Biochemist: The target is a cyanovirin-N domain-containing protein from Sordariomycetes fungi, possibly just one domain of it. The binder is an antibody Fv.

Target sequence: MHFTTTLASLVLLGSSTISGVEAKCFTSGITWPGGLHVFVAEVERECRCGAFAGTFRPGEVKYKCIQYGSGTKMEYSITNKNTRDSFDLQDEHCIGGLSDEIRGCSRGGSSEKSGWVFTSDPNEGRC

Starting design: VH: QVQLQESGPGLVKPSETLSLTCTVSGFDMSDFAIHWVRQAPGKGLEWLGVIEQSGDTTYNTPFTSRLTISVDTSKNQFSLKLSSVTAADTAVYYCARSTGRTFPHWGQGTLVTVSS VL: EIVLTQSPDFQSVTPKEKVTITCRASQSVHIWLHWYQQKPDQSPKLLIKHIAFLQSGIPSRFSGSGSGTDFTLTINSLEAEDAATYYCQQSEDRPWTFGQGTKLEIK

The predicted pose of the binder on its target:
């Protein structure tokens, strides 16, 4: 019973802000406009054959801004934190990293995972 | 159009309380945190504190005993009060709206001079 | 508290030259390093967020780079309108802090 309650707390915290993950949801900003499907799909496209495809040099940040209507933009970035080595980021990890921020942070967020930083952020304005 | 505008008295006597208002428009106050930043003449920028959408506040350490940040949503206003002021508190005071842990929107700033 | 130290404090520069301003953090700030421009009697203007993300309307001659504790703002071909004071800012941890500023003047 006691352990079940403790486990349930850890499991219930297994979402975007739980499990001791270093995810940091933004607390100031607009929320994702409309269905999250749209934003996950554009991240998948950019990971497979767009801005996030290919090799990241040491410390490199790749960035993509995608317009949503006339007044909202989606800003995505991935950082290779390794200071000495270049790496290719596998598509599934690229997609998972950015989409976790979309699904888990209603105002966008940024998380470090295994030497990479993934940021997905809805904002006002134009690219 | 996002707007922030600071207002308040330009002159405050030592030991008194500095009181400022930031009037906002063009955005939903429930979406954004508001910060206060000041700049002494000829000097750099100093973060004073923030009020979150929840009403929770965080103040920079030197100010924790003197600073109060508050909000009145019915008037679209944020307020800053700084007690027991000295000449060292002479500065331009800004309110700023944060997004993505940055400040893309600032008020014009208002100069407060602390002088006897 | 995270201290940001900029270098140089002041620089007088000929137009069209490349300008480099550095910002060193007392501990890692990860991606939470941003750059602002402030002209006399104006509010600060966000130039670059998250190390390298150029804001809308900012000329492409501005760029940012770095990682961890060491960051650089670069102006590749200085224009007269770039005369201003430049600040780095960290938002890794509260209190959020700014560098002391770097003033650029045009010769």
């Amino acid at each position: 019973m006691h352990f079940t309650t403790t486990l349930a707390s850890l499991v219930l915290l297994g979402s975007s802000t739980i499990s001791g993950v270093e995810a940091k949801c933004f607390t100031s900003g607009i929320t994702w406009p409309g269905g999250l499907h749209v934003f996950v799909a554009e991240v998948e496209r950019e990971c497979r054959c767009g801005a996030f495809a290919g090799t990241f040099r040491p410390g490199e940040v790749k960035y993509k801004c995608i317009q949503y209507g006339s007044g909202t933009k989606m800003e995505y970035s991935i950082t290779n934190k390794n200071t000495r080595d270049s790496f290719d980021l596998q598509d599934e990890h690229c997609i998972g990293g950015l989409s976790d921020e979309i699904r888990g942070c209603s105002r966008g967020g940024s998380s470090e995972k295994s030497g990479w930083v993934f940021t997905s952020d809805p904002n006002e304005g134009r690219c | 159009q996002v707007q922030l505008q600071e207002s308040g008295p330009g002159l405050v006597k030592p030991s008194e309380t500095l009181s400022l208002t930031c009037t906002v428009s063009g955005f939903d106050m429930s979406d954004f945190a508001i910060h206060w930043v000041r700049q002494a003449p000829g000097k750099g920028l100093e973060w004073l504190g923030v009020i979150e959408q929840s009403g929770d506040t965080t103040y920079n350490t030197p100010f924790t005993s003197r600073l109060t940040i508050s909000v009145d949503t019915s008037k679209n206003q944020f307020s800053l009060k700084l007690s027991s002021v000295t000449a060292a508190d002479t500065a331009v005071y800004y309110c700023a709206r944060s997004t993505g842990r940055t400040f893309p929107h600032w008020g014009q700033g208002t100069l407060v001079t602390v002088s006897s | 508290e995270i201290v940001l130290t900029q270098s140089p404090d002041f620089q007088s520069v000929t137009p069209k030259e490349k300008v480099t301003i550095t910002c060193r953090a007392s501990q890692s700030v990860h991606i939470w390093l941003h750059w602002y421009q402030q002209k006399p009697d104006q509010s600060p203007k966000l130039l670059i967020k998250h190390i390298a993300f150029l804001q809308s309307g900012i000329p492409s001659r501005f760029s940012g780079s770095g990682s961890g504790t060491d960051f650089t703002l670069t102006i590749n071909s200085l224009e007269a309108e770039d005369a201003a004071t430049y600040y780095c800012q960290q938002s890794e941890d509260r209190p959020w802090t700014f560098g002391q500023g770097t003033k650029l003047e045009i010769k």

Where does the antibody sit?

Structural biologist: It covers the target loop from F26 to I30 and neighbouring strands, reaching V61, Y63, S77 and V117, with salt bridges to E75, R107 and E124. Target residues have no prefix, while H: and L: mark the antibody's heavy and light chains, each numbered sequentially. All structures and binding changes here are computed, with no confirmation by experiment.

Biochemist: Each candidate faces the incumbent, the best design so far. What about H:G100S in CDR-H3, where glycine only grazes F26 and S28?

Structural biologist: It is predicted to improve binding and becomes the incumbent. Serine rests against F26, makes a backbone-to-backbone hydrogen bond with S28 and hydrogen-bonds to D121. Its small polar side chain probably fills space that glycine leaves empty.

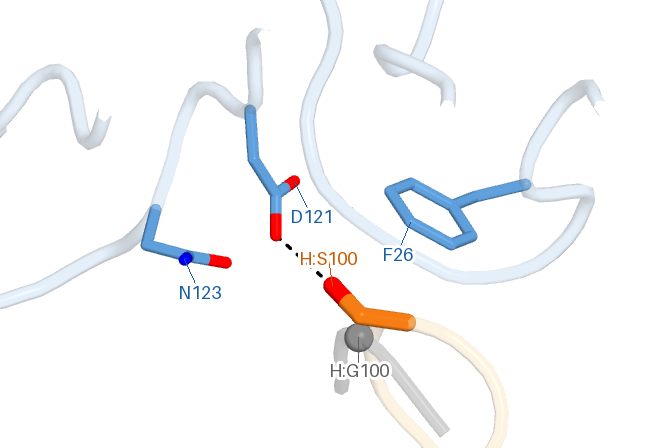
H:G100S is shown with F26, D121 and N123, with the old side chain gray, the new one orange and target residues blue. Throughout, dashed lines are the polar contacts of just the one model drawn; the text counts only contacts that most of the models share.

Biochemist: Nearby, H:S98 hydrogen-bonds to S28 through both backbone and side chain. What does H:S98E do?

Structural biologist: The substitution is predicted to be harmless, without a gain, so serine stays. Glutamate keeps the backbone bond and lies against S28, perhaps compensating for the lost side-chain bond.

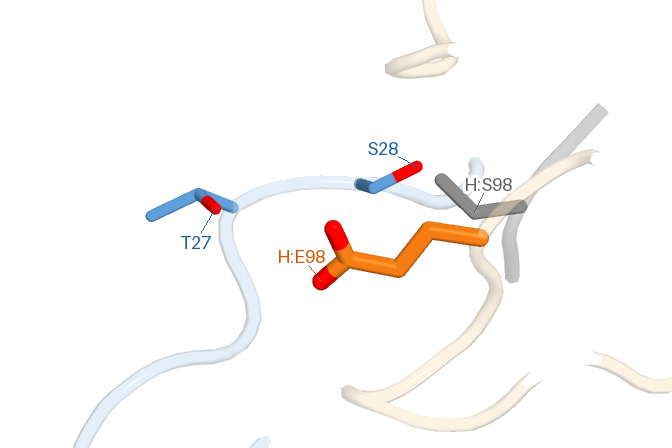
H:S98E is shown beside T27 and S28.

Biochemist: In CDR-H1, the ring of H:F32 lies against G29 and I30. How does H:F32M fare?

Structural biologist: It is predicted to impair binding severely and is dropped. No reliable bound arrangement emerges, so I cannot describe new contacts. A flexible methionine may be a poor replacement for a flat ring against this loop.

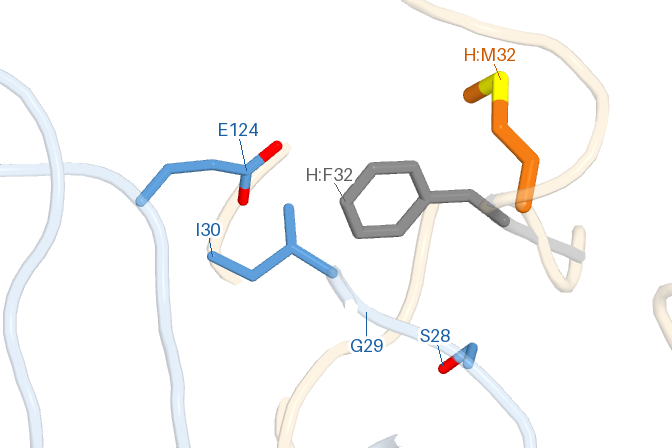
H:F32M appears with S28, G29, I30 and E124.

Biochemist: H:R97 in CDR-H3 forms the salt bridge with E124. And H:R97N?

Structural biologist: That is predicted to be harmful, so arginine stays. Asparagine finds no lasting target contact, and H:F32 loses its contact with I30. The shorter, neutral side chain presumably lacks both the reach and the charge to pair with E124.

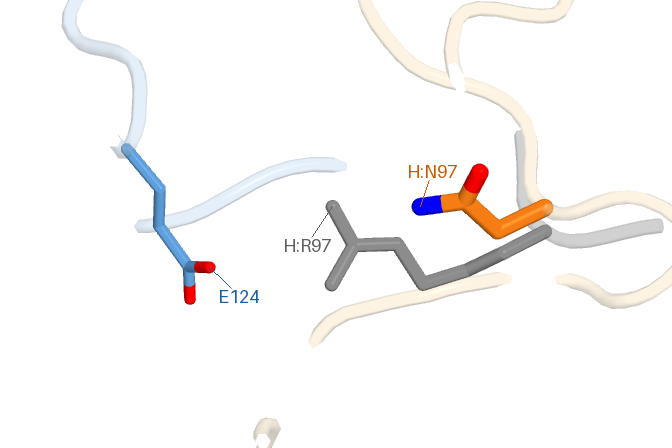
H:R97N is shown with E124.

Biochemist: H:R101, also in CDR-H3, leans on F26. What happens with H:R101E?

Structural biologist: Binding is predicted to be impaired, and the incumbent holds. Yet glutamate touches K24 and F26 and hydrogen-bonds to the backbone and side chain of T27. Elsewhere, L:H30 meets E22 and the L:S91 backbone bonds to K24. These added contacts do not explain the decline.

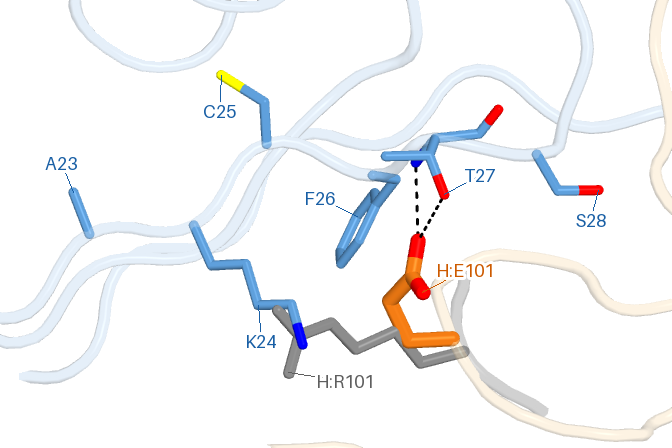
H:R101E appears beside the target stretch from A23 to S28.

Biochemist: Back at the ring against G29 and I30, what about H:F32N?

Structural biologist: It is predicted to be very harmful and is set aside. The antibody cannot be placed with confidence. A small polar amide probably cannot supply the broad nonpolar face of phenylalanine.

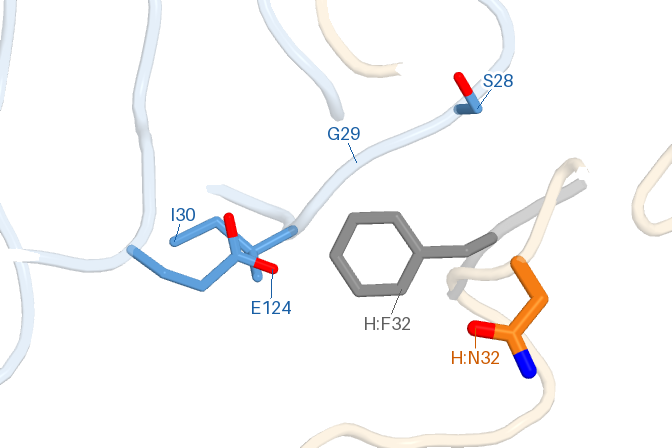
H:F32N is drawn with S28, G29, I30 and E124.

Biochemist: H:S100 contacts F26, S28 and D121. How does H:S100K compare?

Structural biologist: The prediction is a large impairment, so serine remains. There is no trustworthy pose to inspect. Lysine could in principle pair with D121, but it may simply be too long for the space.

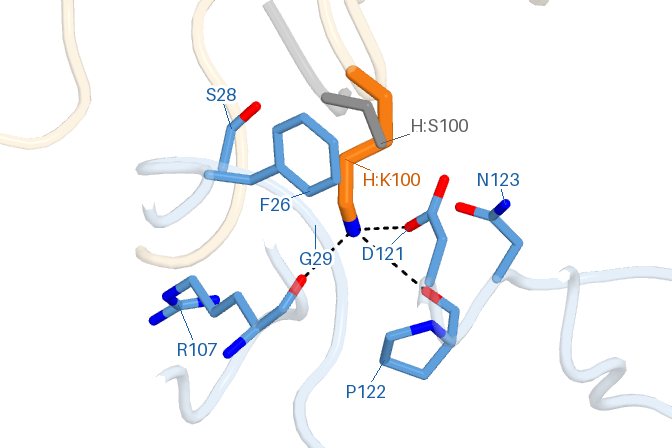
H:S100K is shown among target residues including F26, S28, R107 and D121.

Biochemist: And H:S100Y, replacing that same serine beside F26, S28 and D121?

Structural biologist: Tyrosine is also predicted to be very harmful and is not kept. Again the complex is uncertain. Two chemically different large residues faring so poorly suggests a size limit.

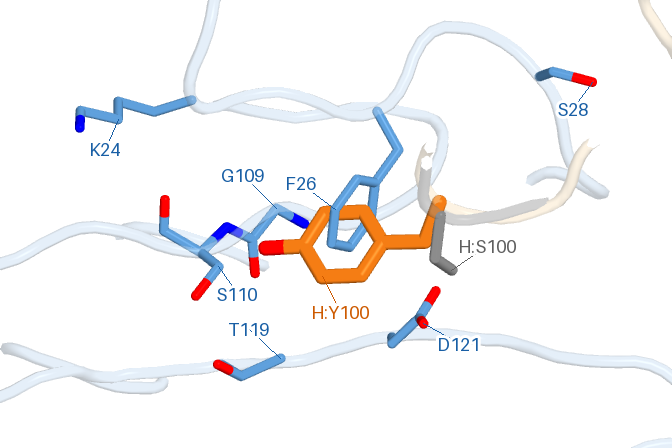
H:S100Y is laid onto the earlier design's pose, near target residues including F26, S28, T119 and D121.

Biochemist: H:F32L puts an aliphatic side chain where the ring meets G29 and I30. What follows?

Structural biologist: It is predicted to impair binding greatly, and phenylalanine stays. This candidate also lacks a dependable pose. Taken with methionine and asparagine, it suggests that hydrophobicity alone is insufficient and that the ring's size or flatness matters.

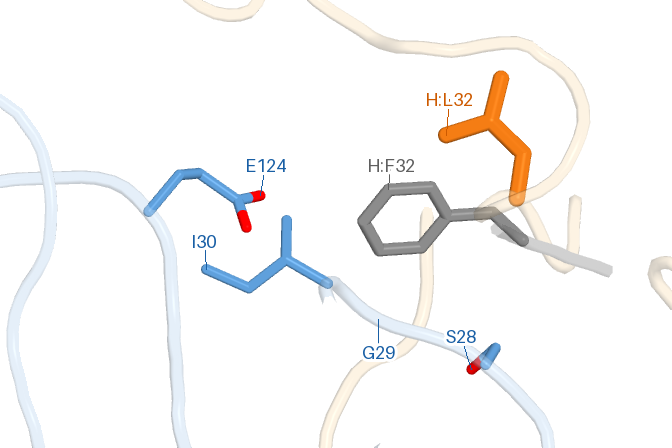
H:F32L appears alongside S28, G29, I30 and E124.

Biochemist: In CDR-L1, L:H30 has no consistent contact with the target. What does L:H30S do?

Structural biologist: It is predicted to be helpful and joins H:G100S in the incumbent. Serine just brushes K81, too little to explain the gain. A smaller residue might let this loop settle more easily, but that is conjecture.

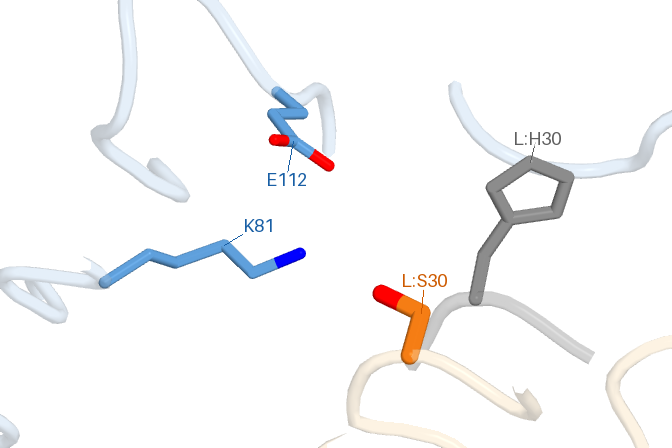
L:H30S is shown with K81 and E112.

Biochemist: On this background, what about H:S98E, replacing the serine hydrogen-bonded to S28?

Structural biologist: Predicted binding is about unchanged, so the incumbent stands. Glutamate again keeps the backbone bond and rests on S28. The backbone bond between H:S100 and S28, missing from the current incumbent, reappears without evident benefit.

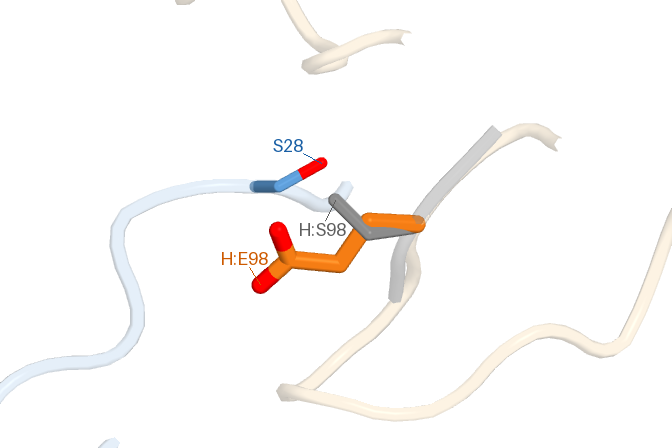
H:S98E is drawn next to S28.

Biochemist: H:H105 in CDR-H3 makes only glancing contact with E124. How does H:H105N fare?

Structural biologist: It is predicted to be harmless, though no better, and is not carried forward. Asparagine has no persistent target contact, so the histidine's light touch probably contributes little.

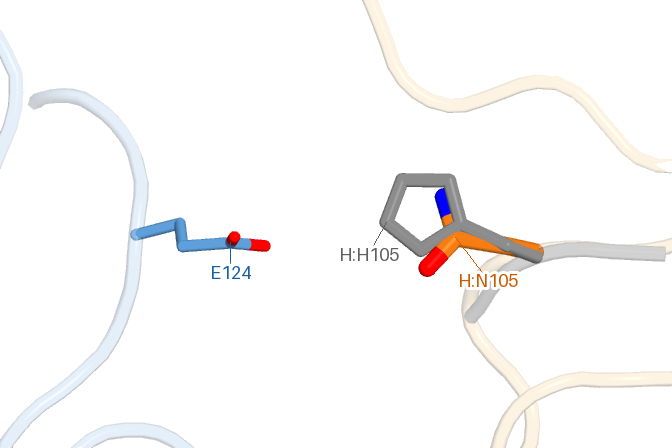
H:H105N appears with E124.

Biochemist: In this incumbent, H:R101 lies against both E22 and F26. What about H:R101H?

Structural biologist: That substitution is predicted to be very harmful, so arginine remains. Histidine keeps F26 but loses E22, while L:I31 gains contact with T79. Losing arginine's reach and positive charge may matter, although the contacts hardly account for so large a drop.

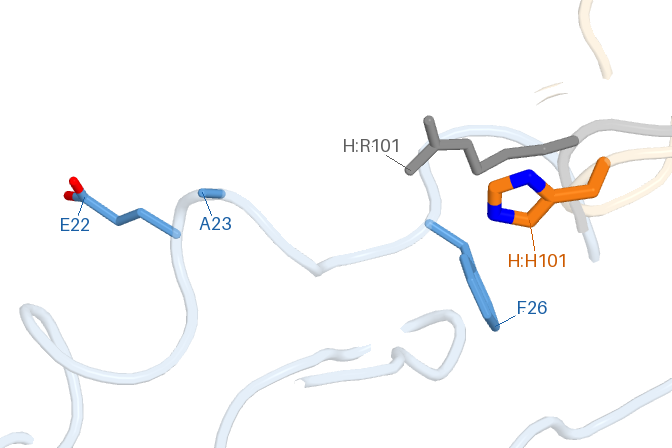
H:R101H is shown with E22, A23 and F26.

Biochemist: L:F53 in CDR-L2 covers V61, Y63 and S77 on the strands. What does L:F53I do?

Structural biologist: It is predicted to improve binding and enters the incumbent. Isoleucine itself retains only Y63, but L:A52 now meets V61 and L:I31 meets T79. The smaller, branched side chain may let the surrounding light chain sit closer to the strands.

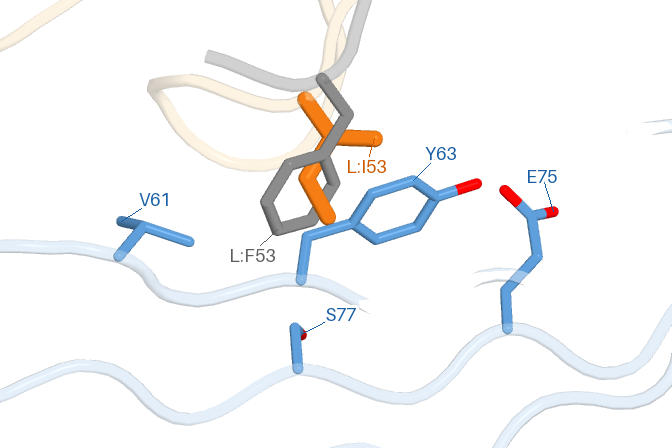
L:F53I appears with V61, Y63, E75 and S77.

Biochemist: Now H:R101 rests on F26 alone. How does H:R101D compare?

Structural biologist: Aspartate is predicted to impair binding and is discarded. It still touches F26, but L:W32 no longer does. Meanwhile H:F32 reaches E124, H:S100 regains its backbone bond with S28, and L:S30 hydrogen-bonds to E112. All three replacements suggest a preference for a long, positive side chain, though charge alone cannot explain why histidine costs more than either acid.

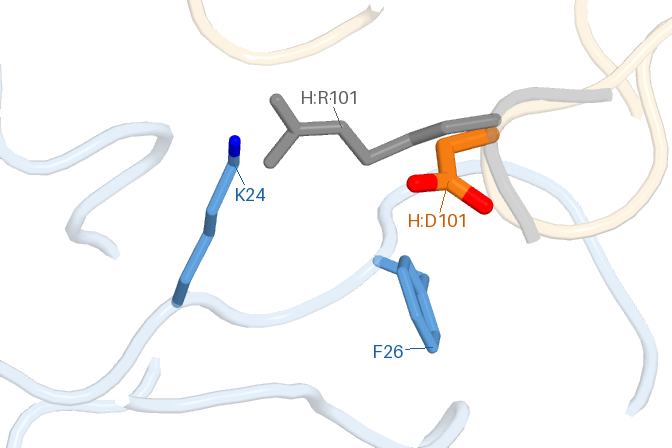
H:R101D is drawn with K24 and F26.

Biochemist: With L:I53 in place, H:S98 still hydrogen-bonds to S28. What does H:S98E do here?

Structural biologist: Once more it is predicted to be harmless, and serine is retained. The backbone bond persists and glutamate lies against S28. That consistency suggests the backbone matters more here than the hydroxyl.

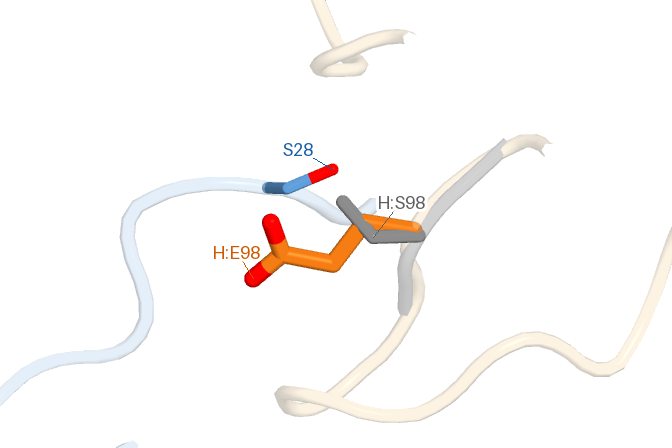
H:S98E is shown alongside S28.

Biochemist: L:W32 in CDR-L1 sits against F26 and S110. And L:W32F?

Structural biologist: The predicted effect is neutral, so tryptophan stays. Phenylalanine keeps F26 and loses S110, while H:S100 gains a hydrogen bond to N123. A smaller aromatic ring seems sufficient against F26.

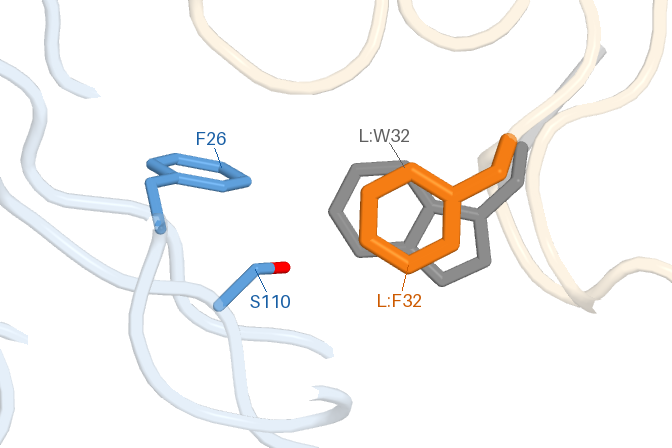
L:W32F appears with F26 and S110.

Biochemist: Which candidate ranks highest overall?

Structural biologist: The one carrying H:G100S/L:H30S/L:F53I. It is predicted to bind far better than the starting design, and its interface is modelled with confidence.

Final design: VH: QVQLQESGPGLVKPSETLSLTCTVSGFDMSDFAIHWVRQAPGKGLEWLGVIEQSGDTTYNTPFTSRLTISVDTSKNQFSLKLSSVTAADTAVYYCARSTSRTFPHWGQGTLVTVSS VL: EIVLTQSPDFQSVTPKEKVTITCRASQSVSIWLHWYQQKPDQSPKLLIKHIAILQSGIPSRFSGSGSGTDFTLTINSLEAEDAATYYCQQSEDRPWTFGQGTKLEIK

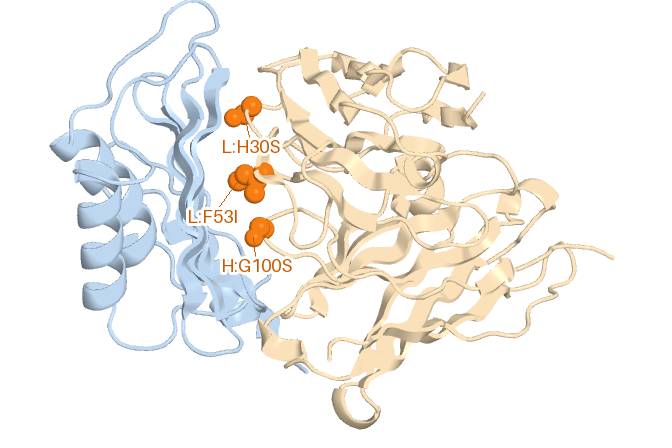
The whole final complex is shown with the target pale blue, the binder pale orange and the side chains that differ from the start as orange spheres.

Biochemist: What does this target want from a binder?

Structural biologist: The predictions favor a close fit around the loop from F26 to I30. That means phenylalanine at H:32 against G29 and I30, and a small polar serine at H:100 touching F26 and bonding to D121. Also against F26, they favor arginine at H:101 and an aromatic ring at L:32, either tryptophan or phenylalanine. H:98 holds S28 through its backbone and accepts serine or glutamate, while H:R97 supplies a long, positive partner for E124.

On the light chain, they prefer serine to histidine at L:30 and isoleucine to phenylalanine at L:53, with L:I31 and L:A52 resting on the strands. H:D31 and L:K49 pair with R107 and E75, and H:D31, H:A33 and H:Q53 hydrogen-bond to the loop, although no candidate tests those positions.

The predictions argue against bulky residues at H:100, against methionine, leucine or asparagine at H:32, and against trading either of those arginines for a shorter neutral or acidic residue. They also caution against judging by added contacts: H:R101E gains them and is predicted to impair binding, whereas L:I53 touches less of the target itself and is predicted to improve it.